# Side chains at the interface of a glyoxalase minibinder

The target is a glyoxalase from Deinococcus, possibly a single domain of it: MTLLSGFDHMTIQAPHGYQSQARAFFGTFLELPELAHPPVVTERGGLWFGLLDGRQLHIAVCEPFAPLDIGHPALRCTDLDAVLARAAEYGVVAMPDTLLSPLRRAFLSDPWGNRLEIIERP

The starting binder is a 68-residue miniprotein: MKEYTLKIGVPDFPNPEDPDLVSVQYAVQEQDLDSPDGKIRLLFMRNIWVPADKADEVKALLREELKV

Predicted structure:
């Protein structure tokens, strides 16, 4: 038995007024379900999205906002080529990276410049 | 020897509170042609919001300033 059992969620930051863009990017483009959250989260301007494994992505308002230089979450997909094709369909820049070959991965940016890493784990 | 590639995109995301703005995304990748696998890494990526009628001008400025 270990002291910690796993990730529960990751929080990323966004500027005031981000909610419609987050729903478009994370909800529609990345197809993450929007989760219900307590009123205190709503009052602070937060949004929560679900992942298939039960972990969550949370978004919180930060003013002033600036994206991190290097810190970022990594999300799994089963078919990276499908993610890349969808990014092209939406005009989203997706940047494949082979530094960790044979592991397949690519980077995306959310609407406010947060880096996202997408790792293929069939 | 290293080779650089610039990618620019204008994603089609709805913004009902400010329909006059579009997102312009851009990124530069580096390929190390001297590495055995021709390794590719992301150097940086950015996202900016600009007036829709300025998007082409901004893309042209990015291509000129980032000459890759």
């Amino acid at each position: 038995m270990t002291l910690l059992s796993g990730f529960d969620h990751m929080t990323i930051q966004a500027p005031h007024g981000y909610q419609s863009q987050a729903r478009a990017f994370f909800g529609t483009f990345l197809e993450l379900p929007e989760l219900a959250h307590p009123p205190v989260v709503t009052e602070r301007g937060g949004l929560w999205f679900g992942l298939l494994d039960g972990r969550q992505l949370h978004i919180a308002v930060c003013e002033p906002f600036a994206p991190l230089d290097i810190g970022h979450p990594a999300l799994r997909c089963t078919d990276l080529d499908a993610v890349l094709a969808r990014a092209a369909e939406y005009g989203v820049v997706a940047m494949p990276d082979t530094l960790l070959s044979p592991l397949r991965r690519a980077f995306l940016s959310d609407p406010w410049g947060n880096r996202l890493e997408i790792i293929e784990r069939p | 020897m290293k080779e650089y590639t610039l990618k620019i995109g204008v994603p089609d995301f709805p913004n009902p509170e400010d329909p006059d703005l579009v997102s312009v995304q851009y990124a530069v990748q580096e390929q190390d042609l001297d590495s055995p696998d021709g390794k590719i890494r992301l150097l940086f990526m950015r996202n900016i919001w600009v007036p829709a009628d300025k998007a082409d001008e901004v893309k042209a400025l990015l291509r000129e300033e980032l000459k890759v």

The site combines a largely hydrophobic helical patch (target A24, F25, F29 and Y90), a loop running from target G91 past M95 to L99, and a stretch of strand and loop from target F107 to R115. The binder meets it with its strands and loops.

All structures and outcomes described here are model predictions, and none comes from an experiment. Each design is made from, and compared with, the best one so far, called the baseline.

## The second strand and the loop before it

What does V28M do on the binder's second strand, where valine only grazes target M95?

It is predicted to strengthen binding and becomes the baseline. Methionine also just grazes M95, while binder N47 gains a hydrogen bond to the target G113 backbone, so the benefit may be indirect.

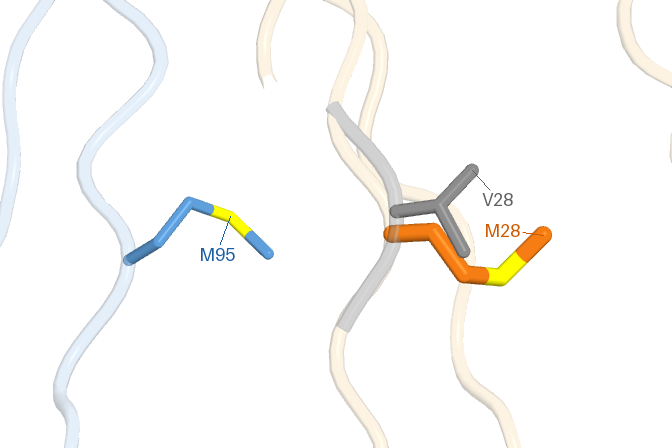
V28M beside target M95, with the old side chain gray, the new one orange and target residues blue. Throughout, dashed lines are the polar contacts of just the one model drawn; the description keeps to bonds found in a majority of the models.

How do I8T and E17N fare, given that binder I8 brushes target V93 and binder E17 brushes target H16 and G17?

Predicted binding is weaker, and neither is kept. N17 hydrogen-bonds to the H16 backbone, but binder K7 loses its bond to target A94 and binder Q29 its packing against target M95. These losses may account for the drop.

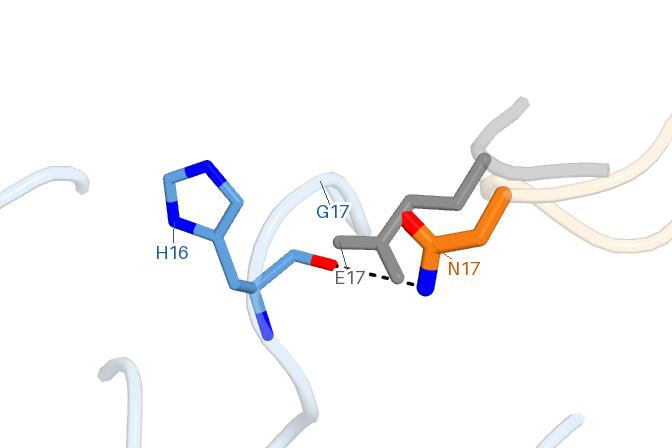
E17N near target H16 and G17.

Binder F13 nestles among target A24, F25, F29, Y90, V92 and P111, and binder Q29 rests against target M95. What follows from F13K with Q29K?

The design is predicted to bind far worse and is discarded. It has no reliable placement on the target. A charge in the hydrophobic patch is a plausible cause, though the two lysines cannot be judged separately.

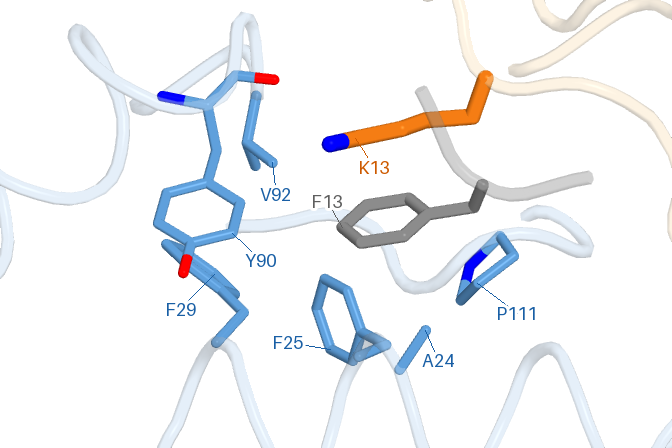
F13K laid onto the earlier pose, among target A24, F25, F29, Y90, V92 and P111.

What about Q29S alone, which shortens that side chain against target M95?

Predicted binding is much stronger, and the baseline now carries V28M and Q29S. Serine hardly reaches M95, while binder F13 gains a backbone hydrogen bond to target Q21. A smaller residue may let the binder settle more comfortably.

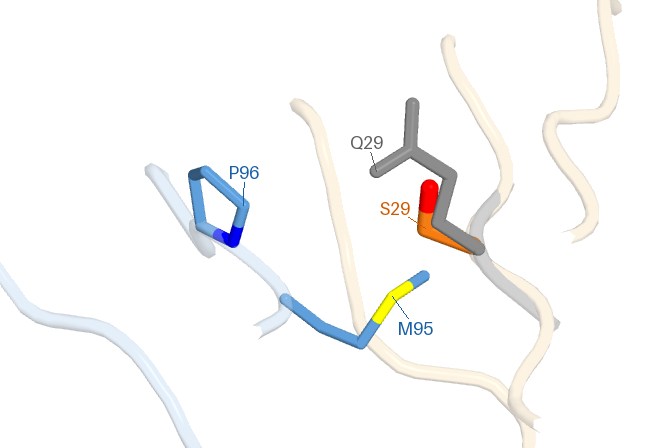
Q29S beside target M95 and P96.

Binder D12 lightly touches target Y90, and binder P14 skims target S20 and Q21. What do D12Y and P14D do?

They are predicted to weaken binding greatly and are dropped. Y12 leans on target V92 and the D14 backbone bonds to Q21, but binder F13 loses its Q21 bond and its packing with target A24. Binder P11 also loses its packing with V92. The loop seems to rearrange at the expense of existing contacts.

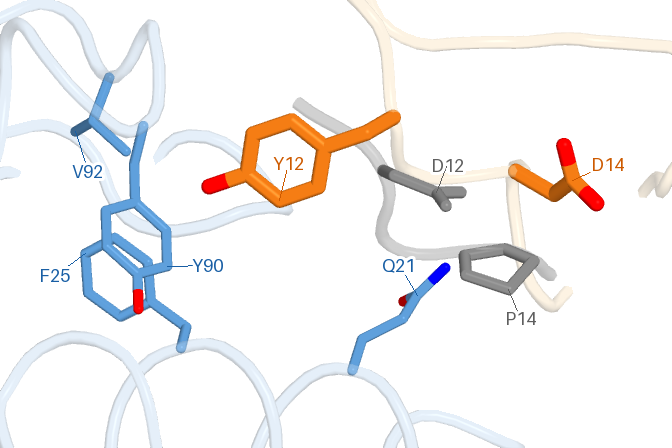
P14D and D12Y near target Q21, F25, Y90 and V92, with the old binder laid onto the new pose.

What happens with A27I, where the binder's alanine lies against target M95?

Predicted binding is far weaker, so alanine stays. No dependable pose emerges. There is probably too little room here for a larger, branched side chain.

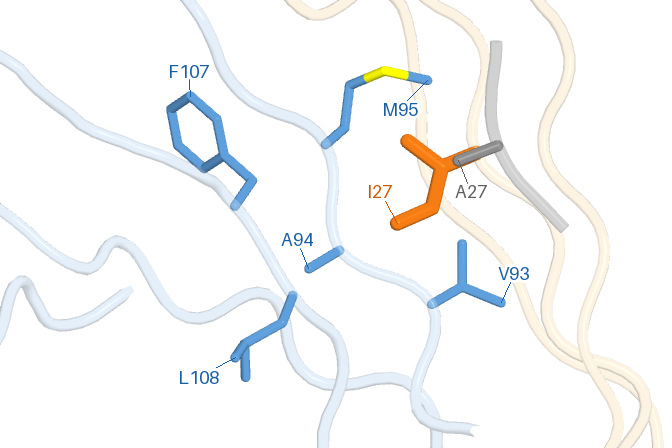
A27I among target V93, A94, M95, F107 and L108.

How does F13I fare, replacing the binder's ring in the hydrophobic patch with an aliphatic side chain?

It is predicted to bind much worse and is set aside. Isoleucine contacts target Q21, F25 and P111 but no longer packs with A24, F29, Y90 or V92. Hydrophobicity apparently cannot substitute for the ring's size and shape.

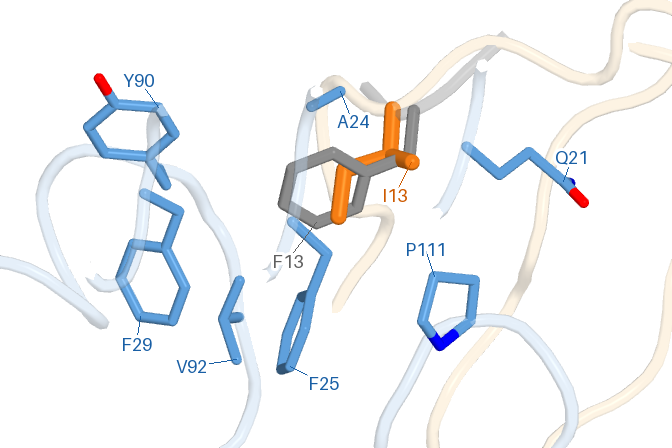
F13I among target Q21, A24, F25, F29, Y90, V92 and P111.

Binder M28 grazes target M95, while K59, in the binder's helix, makes no lasting target contact. What comes of M28I with K59A?

Predicted binding is much weaker, and the baseline stands. I28 still grazes M95, so the contacts offer no explanation. An effect on the binder's own fold is possible.

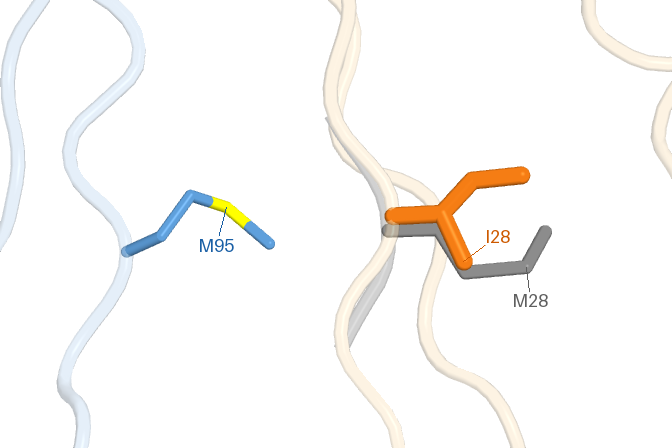
M28I beside target M95.

## The first and third strands and their loops

What do G9P and F13P do, with binder G9 skimming target G91 and V93 and binder F13 in the patch?

This design is predicted to bind far worse and is not kept. It cannot be placed with confidence. Proline restricts the backbone and removes an amide hydrogen, which could distort the first strand or loop, and the aromatic ring is lost too.

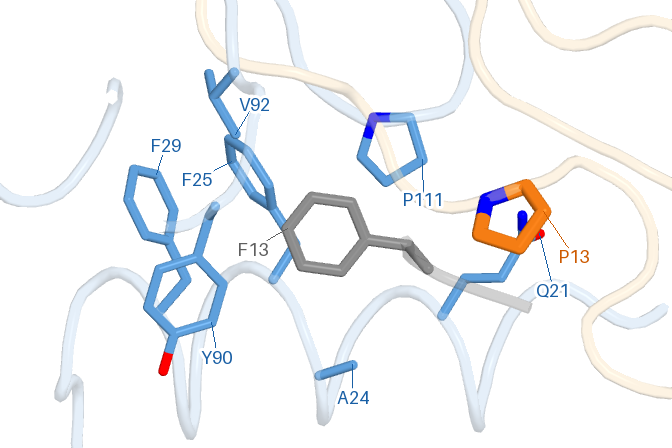
F13P laid onto the earlier pose, among target Q21, A24, F25, F29, Y90, V92 and P111.

Binder K7 and L42 both lie against target M95. K7 also bonds to the target A94 backbone, while L42 contacts target F107 and bonds through its backbone to target D97. What about K7Q with L42M?

The pair is predicted to weaken binding sharply and is dropped. Those contacts all survive, with Q7 adding packing against target V93 and M42 against D97, leaving the decline unexplained.

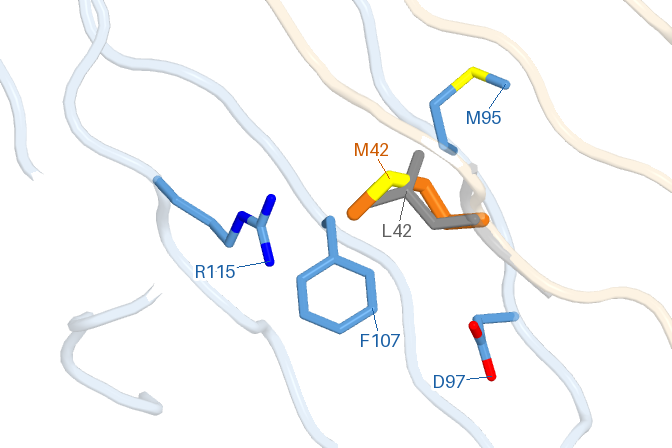
L42M among target M95, D97, F107 and R115.

What does V10G do where the binder's loop just reaches target G91?

Predicted binding is weaker, so valine remains. Glycine forms a backbone hydrogen bond with G91, but binder F13 loses its bond to target Q21 and its packing with target A24 and F29. Added flexibility may shift the ring in its seat.

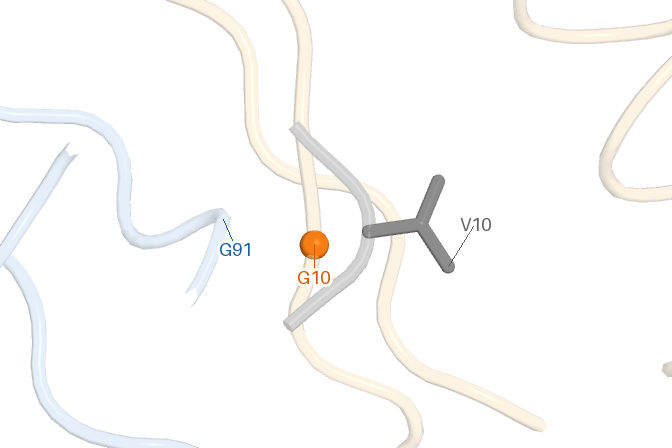
V10G beside target G91.

And R41L, on the binder's third strand, where arginine makes only glancing contact with target D97?

It is predicted to bind worse, and arginine stays. Leucine rests against target L99, while neighboring binder I40 gains packing with target T98 but loses its backbone bond to L99. That backbone pairing may be worth more than the new packing.

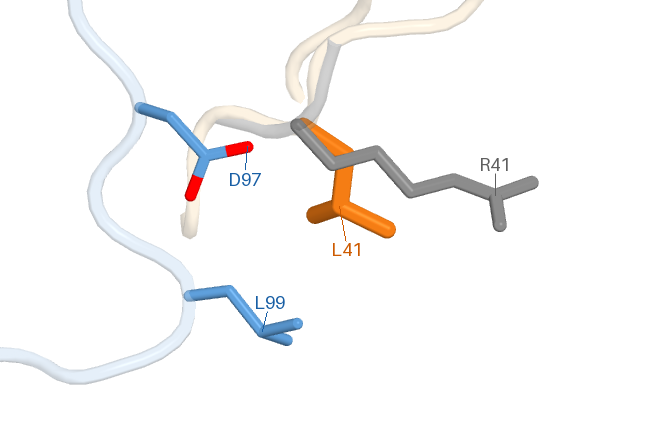
R41L near target D97 and L99.

Binder P16 sits against target S20, and binder A27 against target M95. How do P16L and A27K fare together?

Predicted binding is far weaker, and both are discarded. The binder finds no trustworthy pose. Crowding at position 27 would agree with A27I, although P16L may contribute.

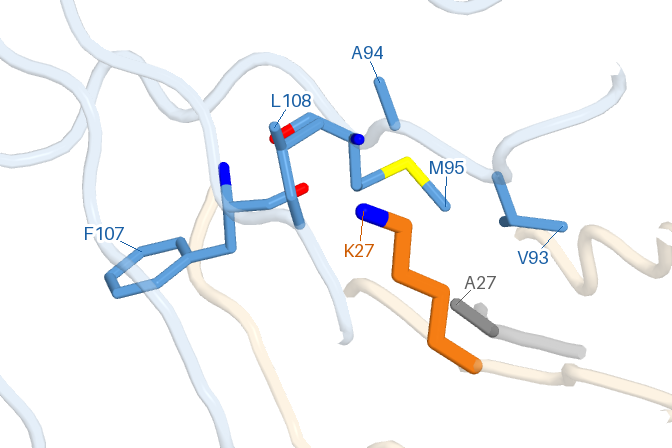
A27K among target V93, A94, M95, F107 and L108.

## The loop over the helical patch

What does F13Y do by adding a hydroxyl to the binder's ring in the patch?

It is predicted to weaken binding and is not adopted. Tyrosine keeps packing with target A24, F25 and P111, but not F29, Y90 or V92, and the bond to target Q21 disappears. The polar tip may keep the ring from seating fully.

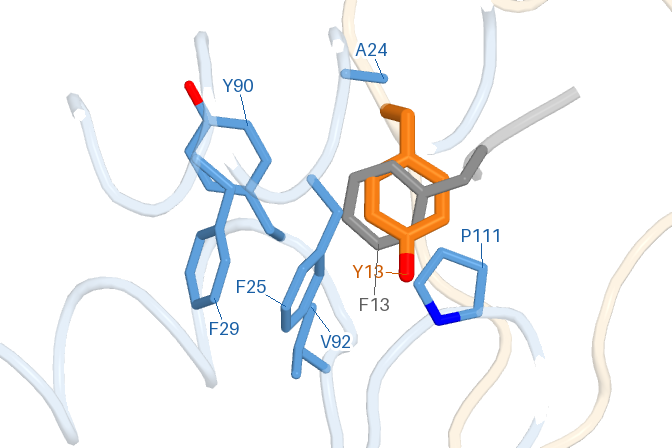
F13Y among target A24, F25, F29, Y90, V92 and P111.

What about N15Y, where the binder's asparagine lies against target Q21?

The design is predicted to bind worse, leaving the baseline unchanged. Tyrosine still contacts Q21, but binder F13 loses its Q21 bond and its packing with target P111. The extra bulk may nudge the loop aside.

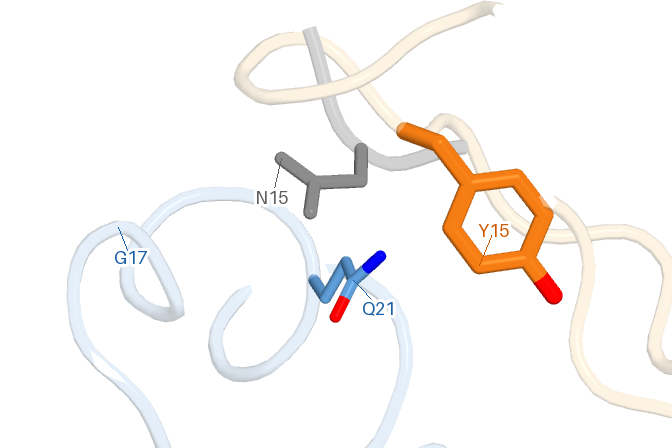
N15Y near target G17 and Q21.

What follows from F13G, which removes the binder's side chain from the patch?

Predicted binding is much weaker, and phenylalanine is retained. Glycine merely brushes target Q21. Binder P11 loses its packing with target G91 and V92, and binder Q25 its bond to target V93, suggesting that the ring also helps hold nearby contacts in place.

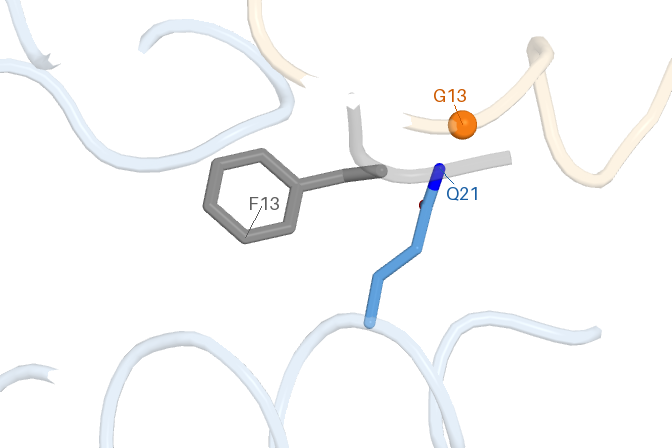
F13G near target Q21, with the old binder laid onto the new pose.

## Along the third strand

Binder K39 rests against target L99, and binder L42 against target M95 and F107. What do K39H and L42Q do?

They are predicted to weaken binding greatly and are dropped. Both positions keep their contacts, though binder F13 loses its bond to target Q21. Polar glutamine may suit these hydrophobic neighbors poorly, but neither mutation is tested alone.

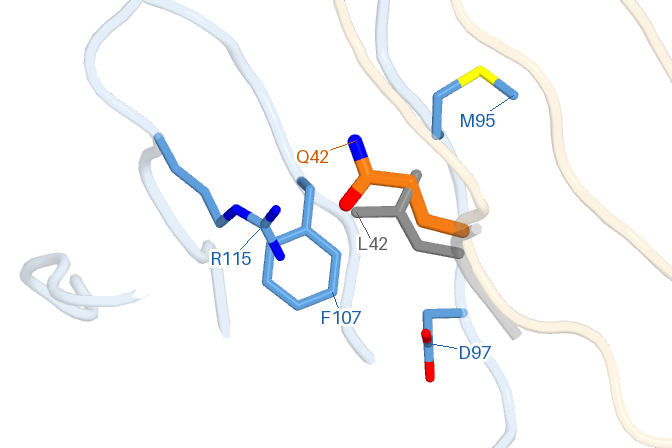
L42Q among target M95, D97, F107 and R115.

Binder D12 grazes target Y90, and binder N47 lies against target G113. What do D12K and N47T do?

The design is predicted to bind better and becomes the baseline. K12 packs against Y90, pairs with it backbone to backbone, and hydrogen-bonds to the target E89 backbone. T47 stays against G113. Binder Q25 gains a bond to the target D110 backbone, while binder M45 loses packing with target S109. Lysine may suit the exposed carbonyls at the end of the target helix better than aspartate does, but either mutation could supply the gain.

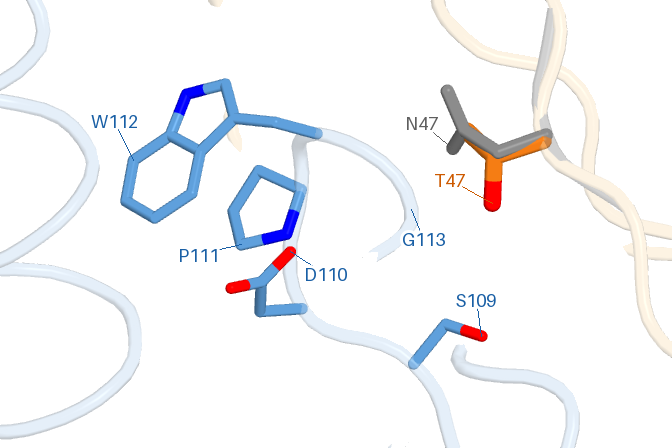
N47T near target S109, D110, P111, W112 and G113.

## The whole interface

The best design carries D12K, V28M, Q29S and N47T: MKEYTLKIGVPKFPNPEDPDLVSVQYAMSEQDLDSPDGKIRLLFMRTIWVPADKADEVKALLREELKV

It is predicted to bind far better than the starting binder, and its interface is modelled with confidence.

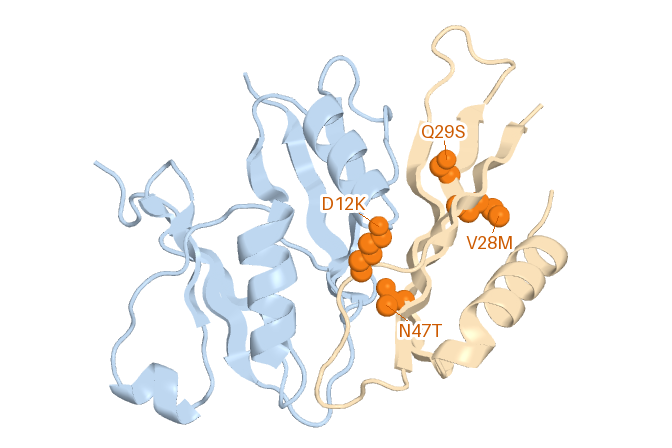
The final complex, with the target pale blue, the binder pale orange and the mutated side chains as orange spheres.

What does this target want from a binder?

The predictions favor phenylalanine at binder position 13, spanning target A24, F25, F29, Y90, V92 and P111. Tyrosine falls short, and isoleucine and glycine fall much further. Around target M95, they favor small side chains at binder positions 27 and 29, alanine and serine, with methionine between them for reasons the contacts leave unclear. Binder K7 and L42 also contact M95, though their replacements are only tested alongside other mutations.

Hydrogen bonds to the target backbone, from binder K7, K12, Q25 and I40, complete the modelled interface, with K12 and T47 favored as a pair. The predictions argue against bulk at binder position 27, against loop mutations that disturb F13, and against trading the backbone pairing with target L99 for extra hydrophobic contact.